The target is nitrate reductase from Mycobacteriaceae.

Target sequence: MRGFVNPGGAASASTAPRPDPGHVRTLKAVVAEVLRLDAEATVVVQQLACVEPGCPPVETVIGVLGTPRRTWKFARPTADISSAELQAHLTDYPEGHDHDHAD

Starting binder: SPFRKIRVSRRLRRRVMRRFMRVYRRHVAGGSDDPGEAILFAAMEALPEVYERFKVSETLQRRFLKELAKMDLEEAMRALRDYLEVQ

Modelled complex:
Amino acid sequence: MRGFVNPGGAASASTAPRPDPGHVRTLKAVVAEVLRLDAEATVVVQQLACVEPGCPPVETVIGVLGTPRRTWKFARPTADISSAELQAHLTDYPEGHDHDHAD
Amino acid sequence: SPFRKIRVSRRLRRRVMRRFMRVYRRHVAGGSDDPGEAILFAAMEALPEVYERFKVSETLQRRFLKELAKMDLEEAMRALRDYLEVQ
Repeated sequence: MRGFVNPGGAASASTAPRPDPGHVRTLKAVVAEVLRLDAEATVVVQQLACVEPGCPPVETVIGVLGTPRRTWKFARPTADISSAELQAHLTDYPEGHDHDHAD
Repeated sequence: SPFRKIRVSRRLRRRVMRRFMRVYRRHVAGGSDDPGEAILFAAMEALPEVYERFKVSETLQRRFLKELAKMDLEEAMRALRDYLEVQ
């Protein structure tokens, strides 16, 4: 790890800010509204960081419980996902996506 | 536990428990301070193979996951092992 670390690439994953609870609540509301989820639906918005080789440095995963489960993954901190961006993604991928679209 | 157990192989249960812990650890490292949601998401990532194979209804999936989210980590792991009974 030492000696090959690119300062610009590696530092963002381990130093991502903890998600703001208010922003998390807003994103959950966007999911429920755009997908017209009922009151019993469960939406999860979580920030994950890499703790072992081979995983993404940081990502945000948004999940809706169901069969099949629906998941949207973004290779960015939760703070970097705006409500408008999420709304557009959910509109384009209402059944989820398996890869990162964080542009 | 009020949930009907699912009879699985030892290998499948090990795979589920390993995936659950891997996701949970990444969740903690990502800075979440909501252990119930961390457990919920880790279970959501770990259980799809079981749910698809045994055709578990969406309602039962949600109910079990919500019960796990009320537990601490040790309780949730115990509940997962009890739920996934090795045949």

All structures and outcomes here are computed predictions, and none has been tested by experiment.

In the mutant carrying R26→A and E58→K, the binder's predicted hold on the target is weaker. In the starting binder, R26 in helix 1 rests against target L48, pairs backbones with target A49 and forms a salt bridge with target E59. Binder E58, in helix 3, lies against target G66 and T67. The mutant cannot be placed reliably on the target, so neither substitution can be singled out.

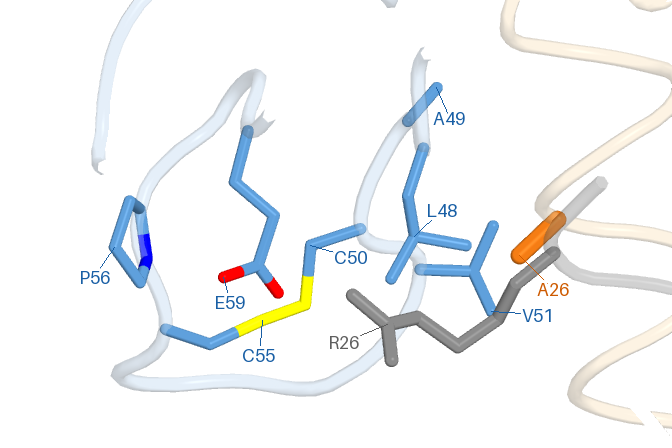
Binder R26→A, with the old side chain in gray, the new one in orange and target residues, including L48, A49 and E59, in blue. Each close-up shows one of several predicted models, with close polar atoms joined by dashes; the discussion ignores those that don't recur across predictions.

With R25→E and K66→E, predicted binding drops. Binder R25 only grazes target V51, while binder K66 donates a hydrogen bond to the backbone of target E40. Glutamate cannot replace that donor and may be repelled by the acidic target residue, although the mutant's pose is too uncertain to confirm this. The starting binder remains the parent sequence.

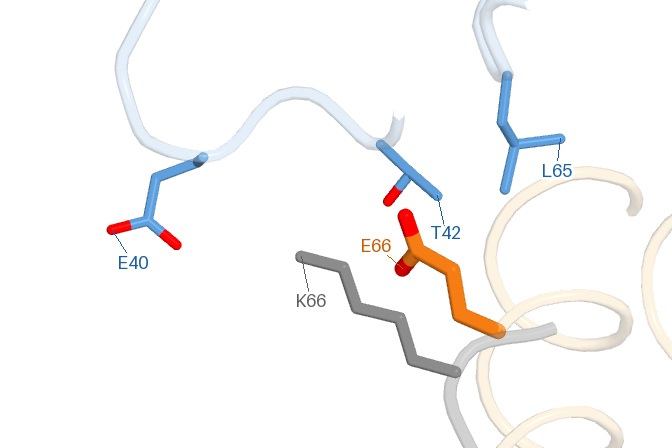
Binder K66→E beside target E40, T42 and L65.

For H27→A with R63→E, the verdict is a large predicted gain. Binder H27 packs against target Q46 and hydrogen-bonds to it, whereas alanine only brushes that strand. Binder E37 gains a hydrogen bond to the backbone of target V45, and binder S32 and L40 each lose a contact. Binder position 63 makes no lasting contact either way. A smaller residue at 27 may let the helix settle better, but the charge reversal could also contribute. This mutant becomes the parent sequence.

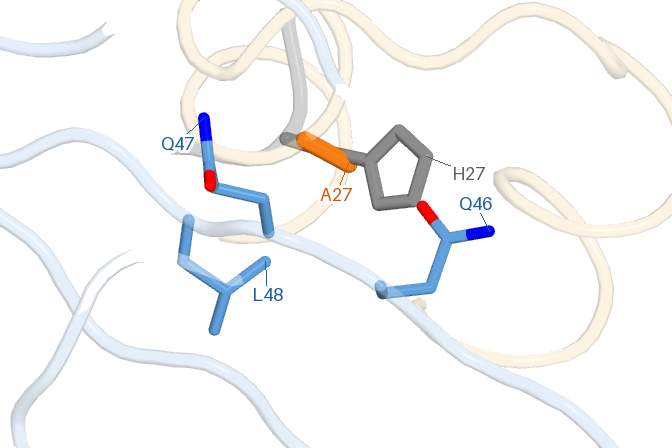
Binder H27→A beside target Q46, Q47 and L48.

In the S32→Q, E67→S mutant, the binder's modelled hold is stronger. In the loop after helix 1, glutamine makes a hydrogen bond to target Q46, which the shorter serine only skims in the parent sequence. The pose shifts: binder A27 settles on target Q46, binder M44 meets target V44, and binder D33 forms a salt bridge with target R18. Binder position 67 has no stable contact, so glutamine is the likelier cause. Both substitutions are carried forward.

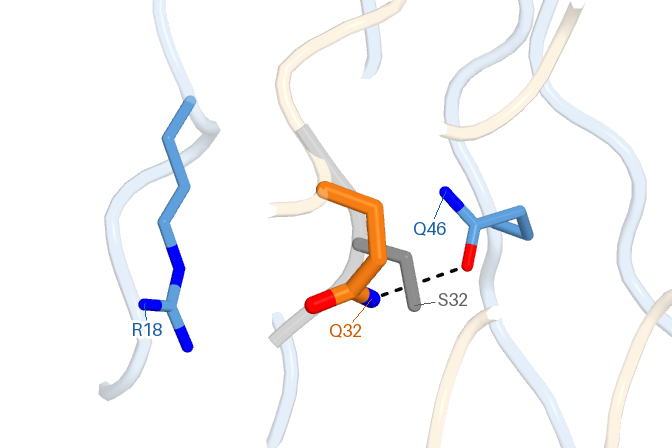
Binder S32→Q with target R18 and Q46.

With Q32→F alone, computed binding falls. The ring cannot make glutamine's hydrogen bond and sits only loosely by target R18 and Q46. The salt bridge from binder D33 to target R18 also goes, as does some packing by binder M44. New hydrogen bonds from the binder's backbone to target Q46 apparently do not compensate, so glutamine stays.

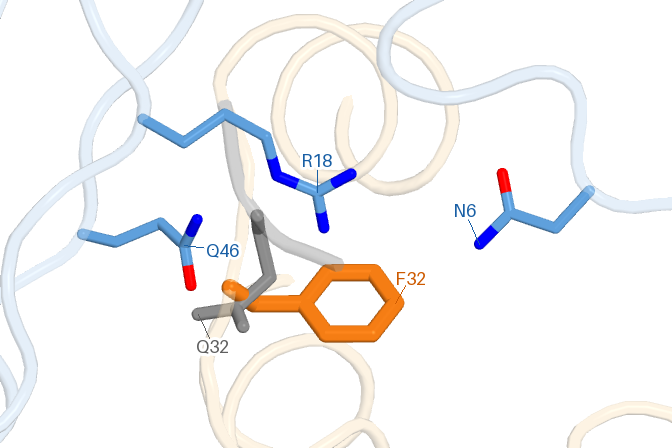
Binder Q32→F with target N6, R18 and Q46.

For R25→I with A29→S, the predicted verdict is neutral. Binder A29 hydrogen-bonds through its backbone to target T15 and A16, while serine instead lies lightly against target A49 and V51. Isoleucine just reaches target V51. The bonds to the target's N-terminal stretch therefore seem dispensable, and the parent sequence is retained.

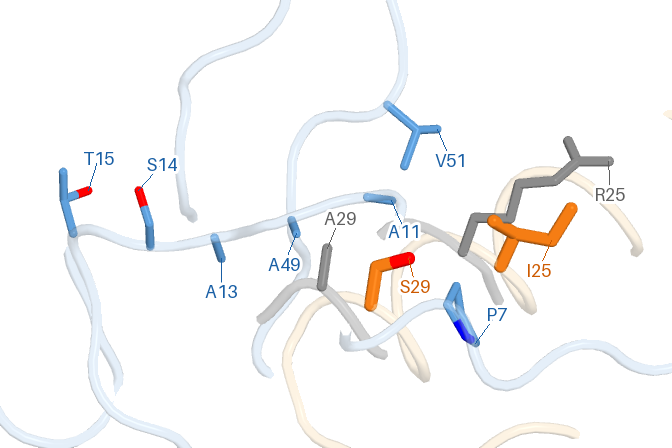
Binder A29→S and R25→I, with target residues including T15, A49 and V51.

In the A27→G, E58→K mutant, the predicted hold is far weaker. Glycine lacks the methyl group that rests on target Q46, and it generally destabilizes helices. Lysine gives up glutamate's packing against target L65 and G66, and nearby binder Q61 and R62 lose contacts too. Either substitution could be responsible, and neither is kept.

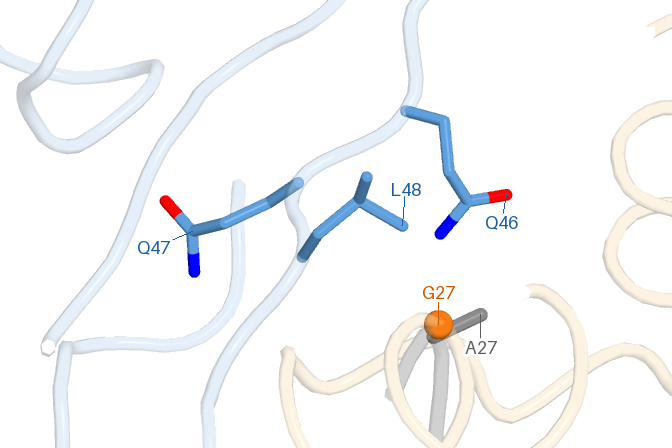
Binder A27→G next to target Q46, Q47 and L48.

With L40→K, modelled binding holds steady. Neither side chain at this helix 2 position keeps up a contact with the target, which probably explains why a charge is tolerated. The parent sequence keeps leucine.

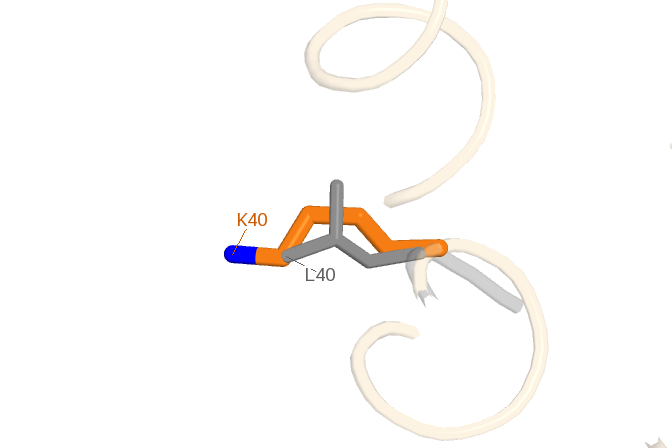
Binder L40→K, with no target residue near enough to draw.

The computed verdict on F41→Y is neutral. Both rings cover target V44, Q46, L48 and V61, a largely hydrophobic strand surface where the added hydroxyl appears to offer nothing. Binder R62 loses its salt bridge to target E40 at no evident cost. The substitution is not adopted.

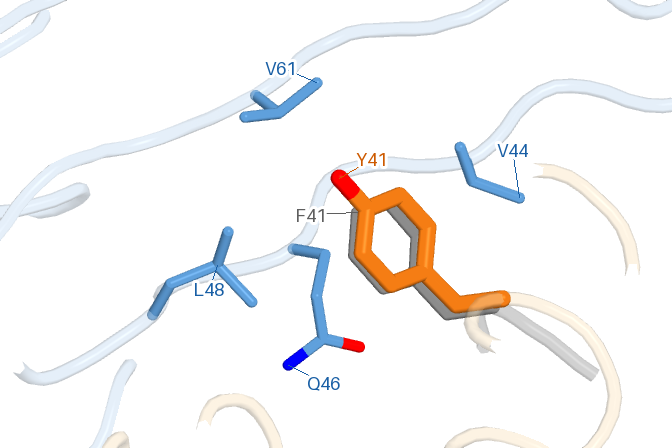
Binder F41→Y against target V44, Q46, L48 and V61.

In the Q32→F, E58→K mutant, the expected hold is far weaker. Binder position 32 again loses its hydrogen bond to target Q46, and lysine only grazes target G66 and T67, whereas glutamate packs against target L65 and G66. Q32→F alone costs less in the same parent sequence, which suggests that lysine adds its own penalty, perhaps by loosening helix 3 from this target loop. The mutant is discarded.

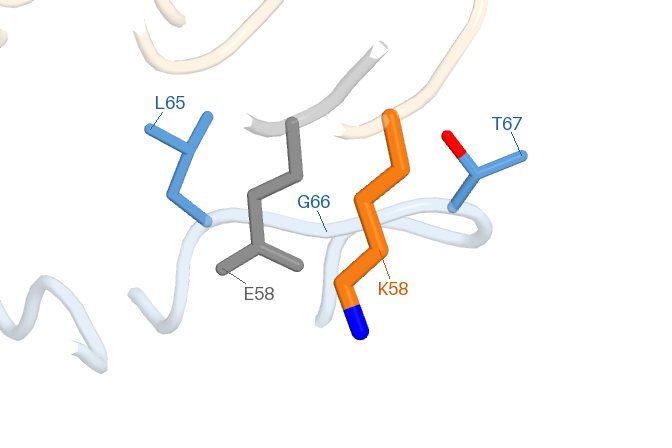
Binder E58→K by target L65, G66 and T67.

With G30→L and D33→E, predicted binding drops sharply. Binder G30 comes close enough for a backbone hydrogen bond to target Q47. Leucine replaces that bond with packing against target Q47, L48, A49 and V58, while glutamate at 33 touches target R18 without the salt bridge. Extra bulk may obstruct a close approach even as it adds contacts. Both substitutions are dropped.

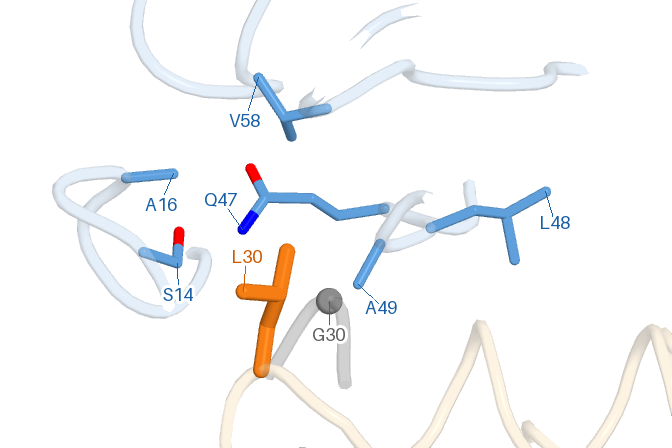
Binder G30→L among target residues including Q47, L48, A49 and V58.

For V56→I, the modelled verdict is neutral. Either residue in this binder loop makes only glancing contact with target T67, so the extra carbon seems to find nothing to pack against. Valine stays.

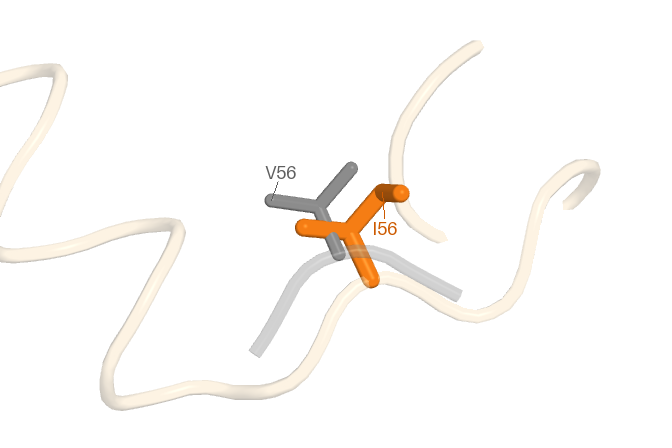
Binder V56→I, with no target residue within drawing range.

In the D33→E, R62→Y mutant, the predicted hold is about the same. Tyrosine keeps arginine's hydrogen bond to the backbone of target E40 and trades the salt bridge for a hydrogen bond to target T42 and contact with target L65. Glutamate at binder position 33 retains the salt bridge to target R18 this time, which points to G30→L as the likelier cause of the earlier sharp drop. The parent sequence stands.

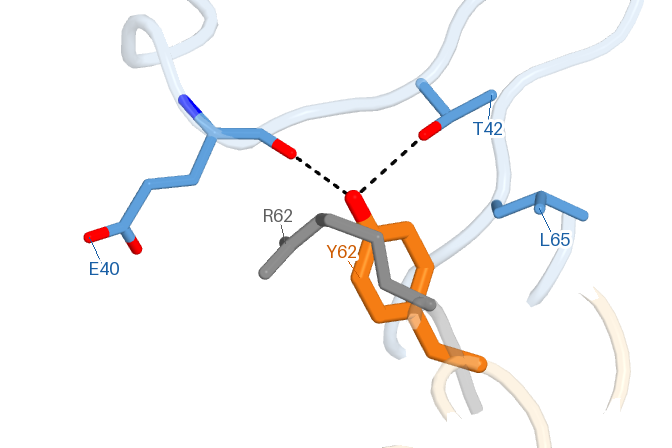
Binder R62→Y with target E40, T42 and L65.

With F41→I and L65→N, computed binding stays level. Isoleucine still meets target Q46 and V61 but not target V44 or L48, and asparagine largely lets go of the target's own L65. Meanwhile binder L40 reaches target V44 and binder E45 forms a salt bridge with target K73, which may offset the lost packing. Neither substitution is kept.

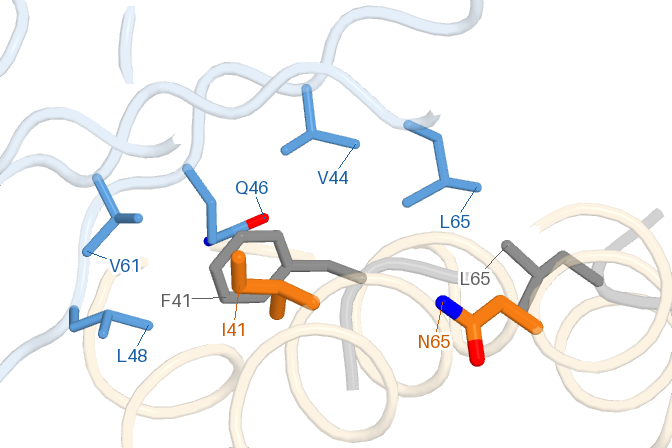
Binder F41→I and L65→N with target V44, Q46, L48, V61 and L65.

The verdict on E45→M is a predicted gain. Glutamate in helix 2 forms a salt bridge with target R69. Methionine instead lies along target R69 and T71, with a backbone hydrogen bond to the arginine, and binder R22 gains packing against target E52. The nonpolar parts of arginine and threonine plausibly reward a flexible hydrophobic partner more than an exposed charge pair. This mutant becomes the parent sequence.

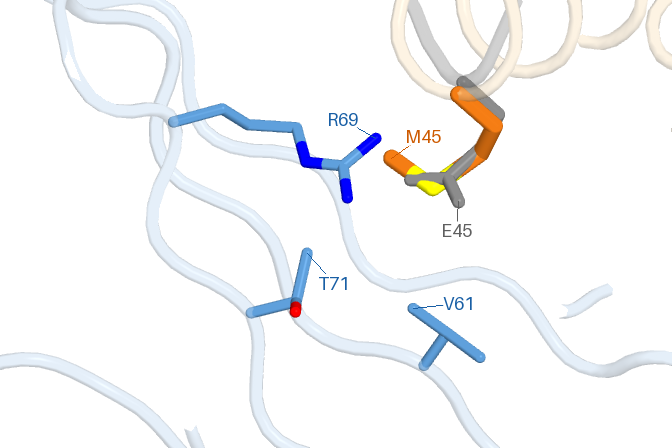
Binder E45→M near target V61, R69 and T71.

In the R26→K, P48→D mutant, the modelled hold is essentially unchanged. Lysine preserves the contact with target L48 and the backbone pairing with target A49, but reaches target D103 in place of the salt bridge to target E59. Aspartate adds a salt bridge to target R69 and loses proline's contact with target H101. These trades may cancel, and the mutant is set aside.

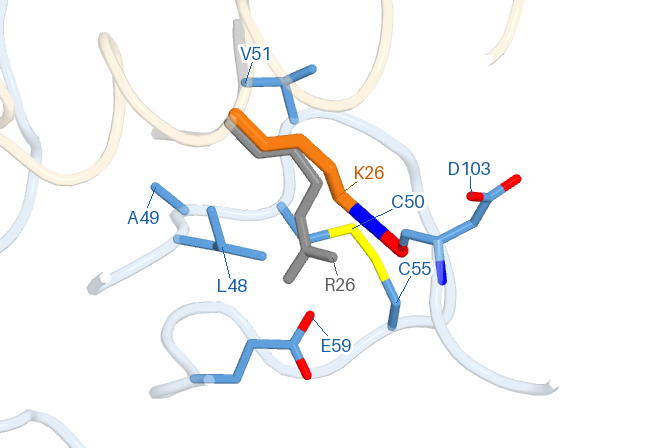
Binder R26→K with target residues including L48, A49, E59 and D103.

With R26→L and E58→R, predicted binding holds steady. Leucine also keeps the contacts with target L48 and A49, suggesting that these matter more than the charge. Arginine at 58 leaves target G66 for a salt bridge with target D38, so positive charge alone is unlikely to explain how lysine fares there. The parent sequence is unchanged.

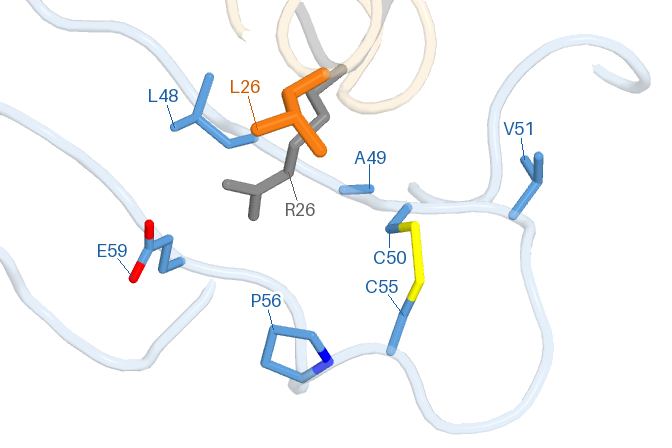
Binder R26→L with target residues including L48, A49, C50 and E59.

For R25→K with E52→K, the computed verdict is neutral. Both residues at binder position 25 merely brush target V51, and lysine at 52 loses glutamate's faint contacts with target P68, R69 and H101. Both positions appear peripheral, and neither substitution is carried forward.

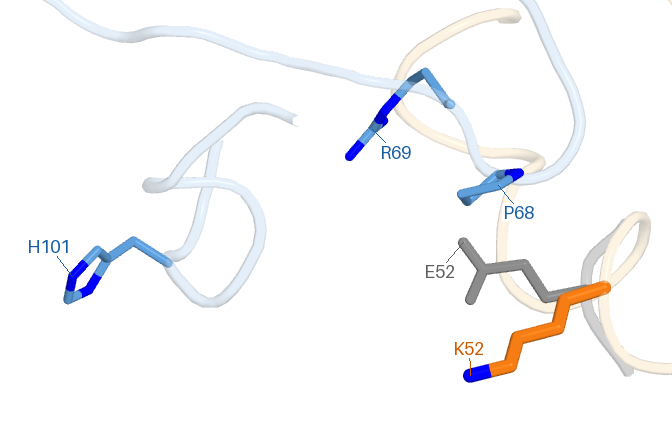
Binder E52→K near target P68, R69 and H101.

The best design overall carries H27→A, S32→Q, E45→M, R63→E and E67→S. It is predicted to bind far better than the starting binder, with a confidently modelled interface.

Final binder: SPFRKIRVSRRLRRRVMRRFMRVYRRAVAGGQDDPGEAILFAAMMALPEVYERFKVSETLQREFLKSLAKMDLEEAMRALRDYLEVQ

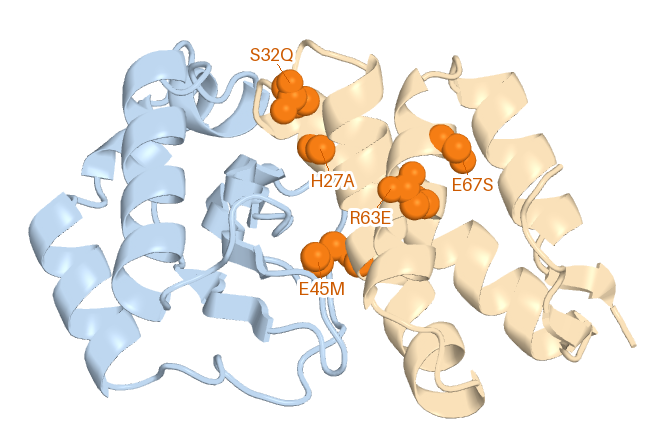
The final complex, with the target in pale blue, the binder in pale orange and side chains that differ from the start as orange spheres.

The predictions favor a binder that fits closely along the target strand from Q46 to A49. That means small residues at binder positions 27 and 30 (alanine and glycine), a glutamine at 32 to hydrogen-bond with target Q46, and an acidic residue at 33 facing target R18. Binder position 26 appears to need a side chain long enough to reach target L48 while its backbone pairs with target A49.

In helix 2, the predictions favor hydrophobic side chains: binder F41 over target V44 and V61, binder M44 across target G63 to L65, and binder M45 along target R69 and T71. In helix 3, binder E58 and Q61 meet the target loop from L65 to T67, and arginine or tyrosine at 62 engages target E40. Binder positions 25, 40, 52 and 56 tolerate the substitutions tried. The ones to avoid are phenylalanine at 32 and lysine at 58, probably bulk at 30, and possibly glycine at 27 and glutamate at 66, although the last three are seen only alongside other substitutions.